# Side-chain preferences of a minibinder against ADP-ribosylation/crystallin J1

A loop tryptophan, with prolines and acidic residues nearby, marked the site examined on ADP-ribosylation/crystallin J1 from Actinomycetes. All structures and changes in binding described here were computed, and none was checked by measurement.

Target sequence: MSTRTLWRPTGPEELALVEASGRRAWPPRLPDQPIFYPVLNEDYATRIARDWNVKASGVGYVTRFEVATEFLDRYDVQQAGGETILEYWIPAEDLDELNAHIVGTIEVVAEYR

Starting binder sequence: SNIHLKAIKKAFKKHGLKSYKGMTLHDYLKVLNQIAKDFFKEAVKKGVPKKIPSRQAVKFLKPAIKLLFYLKKHEN

Backbone model:
């Protein structure tokens, strides 16, 4: 089984829910958030954590997790501007299935304030 | 193309953004989230189930974001 490494910048509320799942699952999207946005490199996740999450909640976390490529191959990689601005756009209704294809645990790899 | 441009302009107006060329990464994240949210909200308002609007929101975003970066590249 092959996997792809994904990153997600996040705040303390979402991270607490991830921790409550045993670091195995992302929580469901809020009602007005139809898309889950994992990213394909740590530098992009770091920029979001520092520029967005710190402003929003005072702290930004960079997380890392592995997802089976058999799931991810259903989706296009989206490039938004620059060469390294690479992300997936996962519909909220597919998040439970993404969670079922996480291999191992979701790890915090950096914290910014 | 008119519906995508309308969505971009609405998101720019909501966030006080005036220049496509001057759009920062932070501005892009605001616009991306807003376009998806507005599309989803309109679909729910029309009575479409939430799961179906989420997939349709993704399909709408691709041409909208492609147009956004075209505008950023070509603004004087």
């Amino acid at each position: 089984m092959s996997t792809r490494t994904l990153w997600r910048p996040t705040g303390p509320e979402e991270l607490a829910l991830v921790e409550a799942s045993g670091r195995r699952a992302w929580p469901p999207r809020l009602p007005d958030q139809p898309i889950f946005y994992p990213v394909l490199n740590e530098d992009y996740a770091t920029r979001i954590a520092r520029d967005w999450n710190v402003k929003a909640s005072g702290v930004g976390y960079v997380t890392r997790f592995e997802v089976a490529t058999e799931f991810l191959d259903r989706y296009d990689v989206q490039q938004a501007g620059g060469e390294t601005i690479l992300e997936y756009w996962i519909p909220a209704e597919d998040l439970d299935e993404l969670n079922a294809h996480i291999v191992g645990t979701i790890e915090v790899v950096a914290e910014y304030r | 193309s008119n519906i995508h441009l309308k969505a971009i302009k609405k998101a720019f107006k909501k966030h006080g953004l005036k220049s496509y060329k001057g759009m920062t990464l932070h501005d892009y994240l605001k616009v991306l989230n807003q376009i998806a949210k507005d599309f989803f909200k309109e679909a729910v308002k029309k009575g479409v189930p939430k799961k179906i609007p989420s997939r349709q929101a993704v399909k709408f975003l691709k041409p909208a974001i492609k147009l956004l970066f075209y505008l950023k590249k070509h603004e004087n």

The 76-residue minibinder met the target with two helices. Helix 3 lay across that tryptophan, W89, and target P91 and E93, while helix 2 reached target Y44, I48 and W52. Each trial mutated the baseline, meaning the best binder so far.

## 1. K51I/A57E

Of the baseline and the K51I/A57E variant, the baseline was predicted to be by far the better binder. Binder K51 had rested on target E93, and A57 on target P34. The variant could not be placed reliably, so its contacts were unknown. Glutamate may have suited the nonpolar proline poorly, but neither mutation was tested alone.

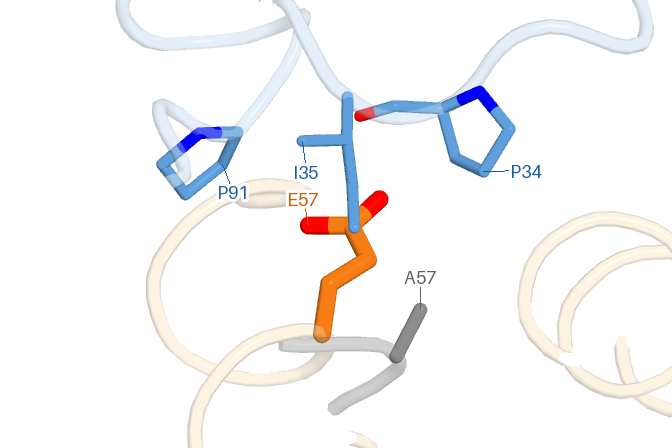
A57E laid onto the baseline pose near target P34, I35 and P91, with the old side chain gray, the new one orange and target residues blue. The close-ups each come from a single predicted structure, whose polar contacts are dashed; a bond that most other predictions lack is treated as absent in the text.

## 2. H26V/S54Q

H26V/S54Q was predicted to benefit binding and became the baseline. Binder V26 kept the histidine's contact with target W52 and added D51. Whereas S54 had touched target P91, the longer Q54 reached target P34, A92 and E93, hydrogen bonding to the E93 backbone. That reach plausibly helped, although the valine may have contributed too.

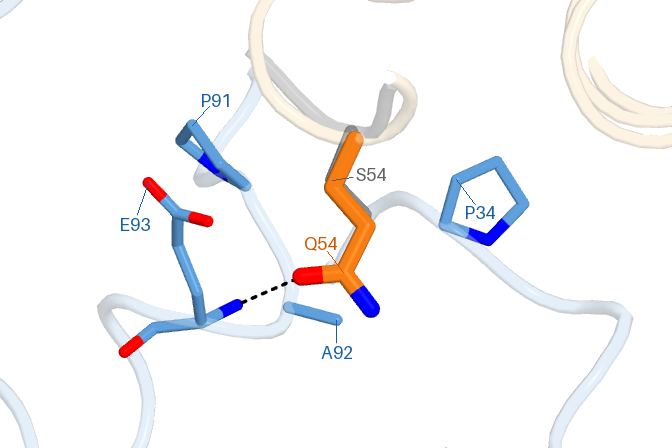
S54Q with target P34, P91, A92 and E93.

## 3. K41F/L61F

In the K41F/L61F variant, the binder's modelled hold was far weaker. Binder F41 pressed on target D32, which the lysine had only grazed, and F61 added target Y37 to the leucine's contacts with I35 and W89. The extra packing did not explain the loss; placing a nonpolar ring beside an aspartate may have been costly.

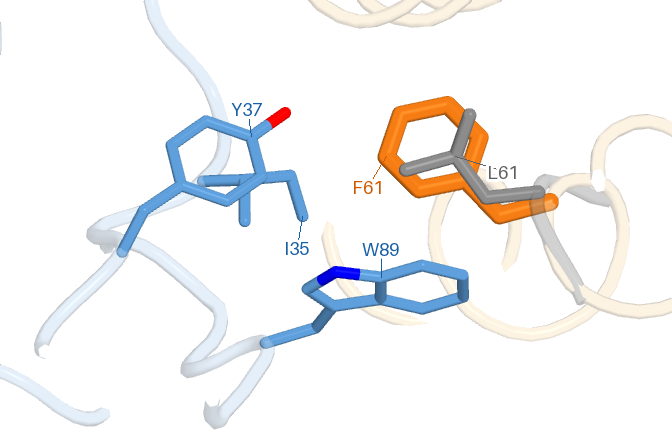
L61F with target I35, Y37 and W89.

## 4. A57L

Relative to the baseline, A57L was predicted to disfavor complex formation. The alanine had skimmed target P34 and I35, whereas leucine lay against I35 and P91. Contacts shifted elsewhere: some formed, but binder K37 lost its salt bridge to target D32, and Q54 left target P34 and A92. The larger side chain probably displaced the binder.

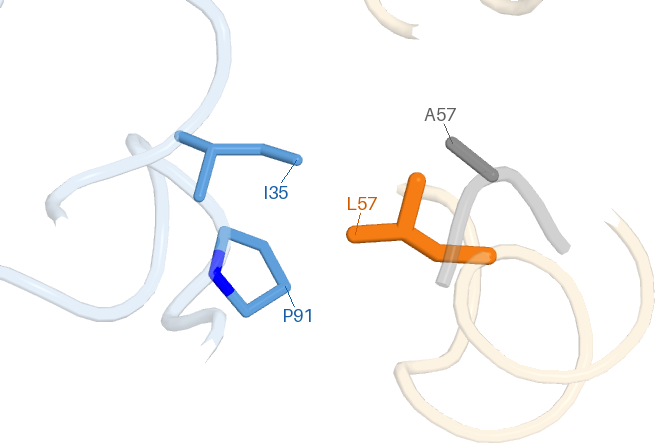
A57L with target I35 and P91, the old binder laid onto the new pose.

## 5. L25Q/N33F

With L25Q/N33F, the computed verdict was severe impairment. Binder L25 had nestled against target Y44 and R47, while N33 had brushed target Y37 and W52. No dependable arrangement emerged for the variant, leaving lost hydrophobic packing and crowding by phenylalanine as untested explanations.

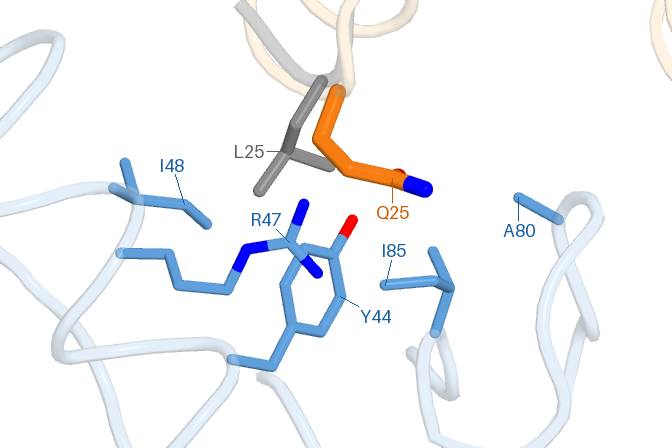
L25Q laid onto the baseline pose near target Y44, R47, I48, A80 and I85.

## 6. L32K/L61I

Between the baseline and L32K/L61I, neither was predicted to bind clearly better, so the baseline stayed. At binder position 32, lysine kept target Y37 but exchanged packing against W89 for a salt bridge to E87. I61, like the leucine, touched target I35 and W89. The new charge pair may have offset the lost packing.

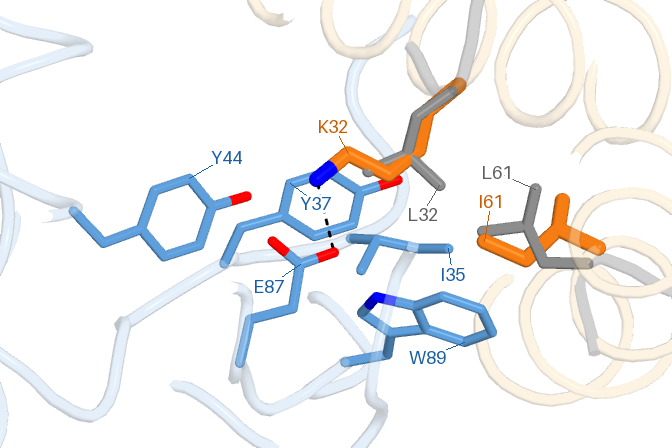
L32K/L61I with target I35, Y37, Y44, E87 and W89.

## 7. P53A

Applied to this binder, P53A was predicted to be beneficial, and it was carried forward. Neither residue touched the target consistently, so contacts offered no explanation. Because proline restricts the backbone and lacks an amide hydrogen, alanine may have let helix 3 adopt a more suitable shape.

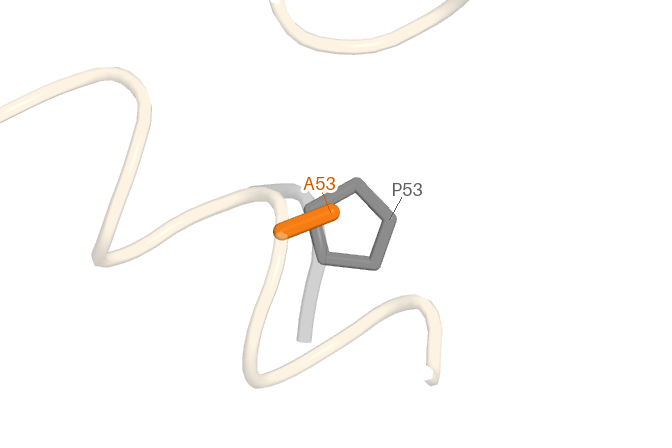
P53A, with no target residue near enough to be drawn.

## 8. R55V

In the R55V variant, the predicted hold was essentially unchanged, and arginine was retained. Valine preserved packing against target P91 but gave up salt bridges to E93 and D94, while binder Q54 gained a hydrogen bond to the target A92 backbone. Perhaps that bond compensated, or the bridges had contributed little.

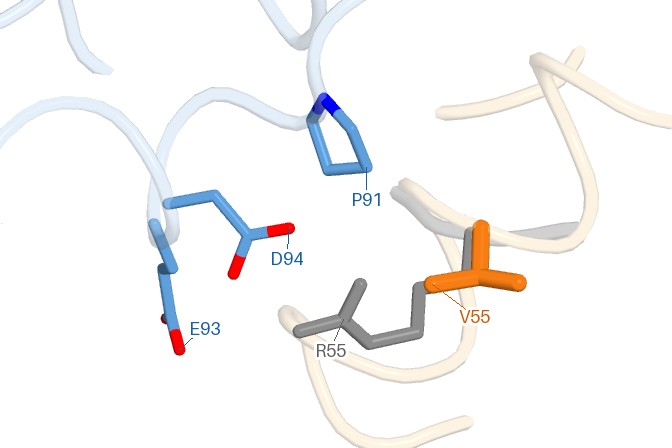
R55V with target P91, E93 and D94.

## 9. N33P/A36Q

N33P/A36Q appeared, by prediction, to disfavor the complex strongly. Binder N33 and A36 had both lightly touched target Y37, with A36 also near target P34 and I35. The variant's position was too uncertain to assign contacts, although a proline within helix 2 could have disrupted its backbone hydrogen bonds.

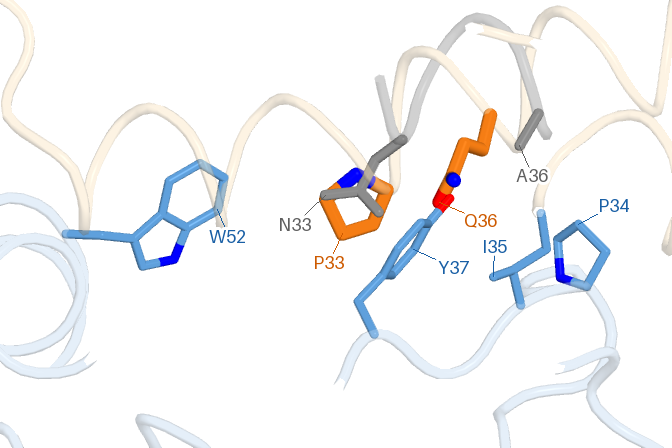
N33P/A36Q laid onto the baseline pose near target P34, I35, Y37 and W52.

## 10. A36Q/A57L

Introducing A36Q/A57L impaired predicted binding. Both alanines had made only glancing contact. Binder Q36 now met target P34 and hydrogen bonded to Y37, while L57 pressed on target P34 and I35. However, binder L32 lost target W89, and binder K37 lost its bridge to target D32. As in trial 4, added bulk seemed to cost existing interactions.

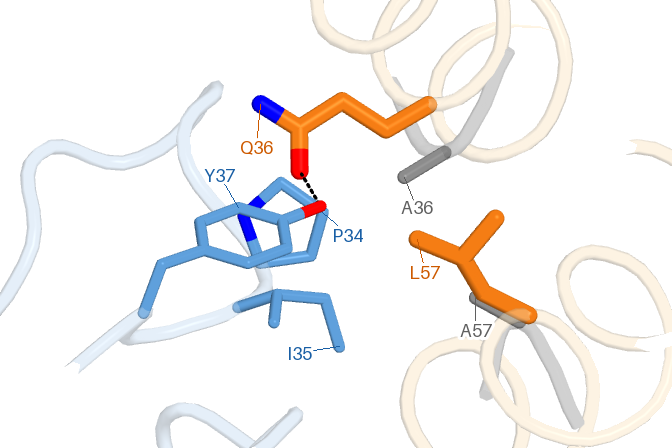
A36Q/A57L with target P34, I35 and Y37.

## 11. A36M/K37Y

Compared with A36M/K37Y, the baseline was expected to be much the better binder. M36 settled against target P34, I35 and Y37, which alanine had scarcely reached. The tyrosine replacing binder K37 still touched target D32 but could not form its salt bridge. Binder V58 and L61 also lost target P91 and I35, respectively, so both crowding and lost charge may have mattered.

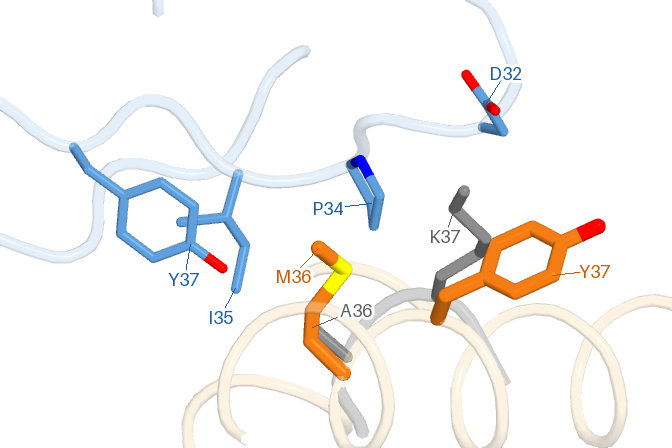
A36M/K37Y with target D32, P34, I35 and Y37.

## 12. N33L/F40L

N33L/F40L was predicted to be highly detrimental. Binder N33 had grazed target Y37, and F40 had covered target P34; the variant gave no trustworthy pose for comparison. Aromatic rings pack well against proline, so removing F40 may have hurt, but its effect was not separated from that of N33L.

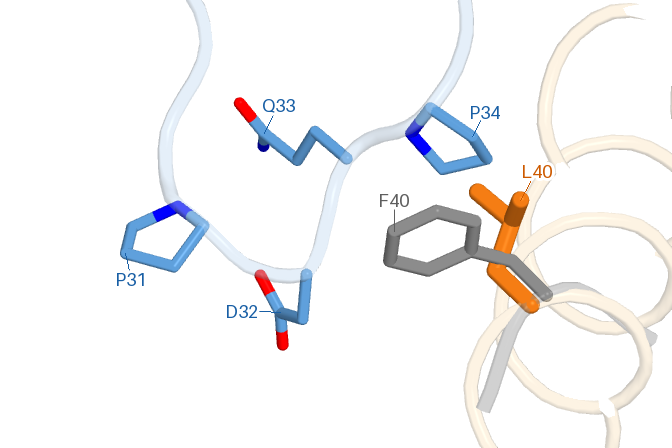
F40L laid onto the baseline pose near target P31, D32, Q33 and P34.

## 13. L61A/F69W

In the L61A/F69W variant, the computed hold was weaker. Binder A61 kept target W89 but lost I35, and the ring at position 69 moved from target A80 and G81 to G81 and G82. Binder Y28 switched its hydrogen bond from target E87 to the A80 backbone. Either reduced packing or this rearrangement could have been responsible.

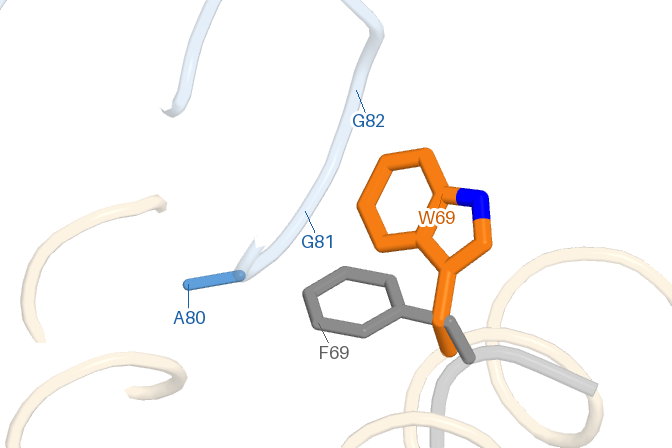
F69W with target A80, G81 and G82.

## 14. K62Y

Relative to the baseline, K62Y disfavored the modelled complex. Binder K62 had formed a salt bridge with target D76, whereas tyrosine merely brushed target Q78 and W89. The ring apparently offered too little to replace the flexible, charged lysine.

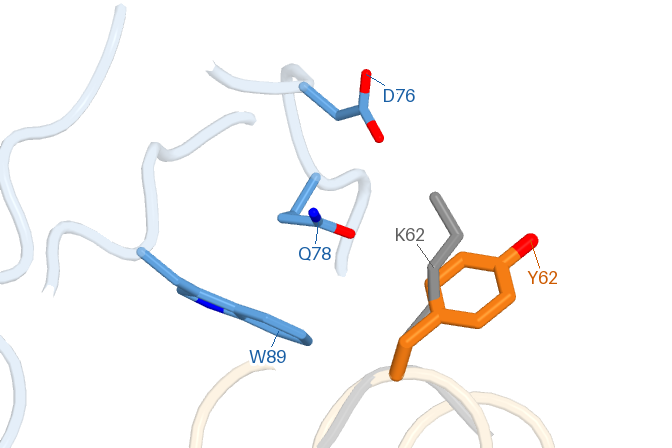
K62Y with target D76, Q78 and W89.

## 15. L32R/H74N

For L32R/H74N, the predicted verdict was improvement, and both mutations entered the baseline. Binder R32 kept target Y37, left W89, and both packed against E87 and formed a salt bridge with it. Binder A57 and K62 gained packing against target P34 and W89, respectively, while L61 lost target I35. Position 74 made no steady contact before or after. Arginine's broad charged group may have engaged E87 more fully than lysine had in trial 6, although an indirect effect of H74N remained possible.

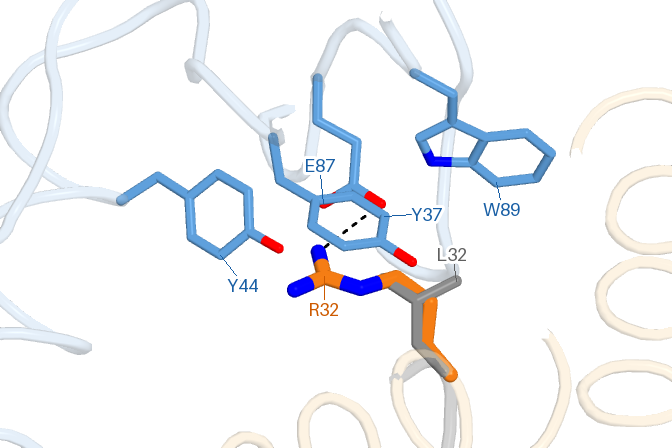
L32R with target Y37, Y44, E87 and W89.

## 16. L25Y/R32M

Of the baseline and L25Y/R32M, the baseline was predicted to bind far better. Binder Y25 added target I48 and I85 to the leucine's contacts. M32 regained target W89 but lost the E87 salt bridge, and binder Y28 ceased packing against E87. Crowding by tyrosine, lost charge pairing or both may have caused the decline.

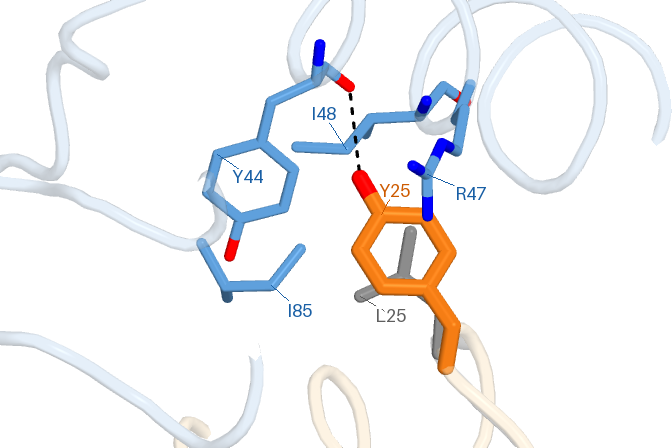
L25Y with target Y44, R47, I48 and I85.

## The resulting design and the target's preferences

The best design came from trial 15 and carried H26V/L32R/P53A/S54Q/H74N. It was predicted to bind far better than the start, with a confidently modelled interface.

Final sequence: SNIHLKAIKKAFKKHGLKSYKGMTLVDYLKVRNQIAKDFFKEAVKKGVPKKIAQRQAVKFLKPAIKLLFYLKKNEN

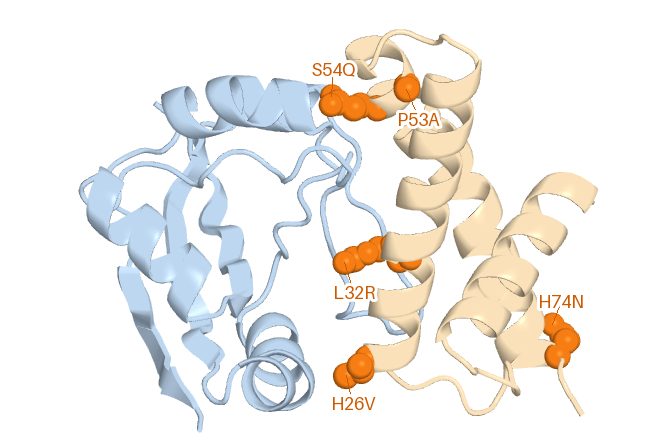
The final complex, with the target pale blue, the binder pale orange and side chains differing from the start as orange spheres.

The predictions favored a hydrophobic binder face supported by polar contacts. Binder V58, L61 and I65 gathered around target W89, while L25, V26 and L29 covered the target helix bearing Y44, I48 and W52. The aromatic F40 and F69 rested on target loops at P34 and A80. Among polar residues, the favored binder had R32 and Y28 to engage target E87, K37 to pair with target D32, Q54 to reach the target E93 backbone, and lysine at 62. Alanine was preferred to proline at 53, and position 55 tolerated valine.

The predictions argued against enlarging binder A57 or placing tyrosine at 62. Paired mutations also cautioned, less specifically, against enlarging A36, changing the size of L61, or replacing L25, N33 or F40. Above all, they favored small side chains opposite target P34 and I35, where added bulk repeatedly coincided with lost contacts elsewhere.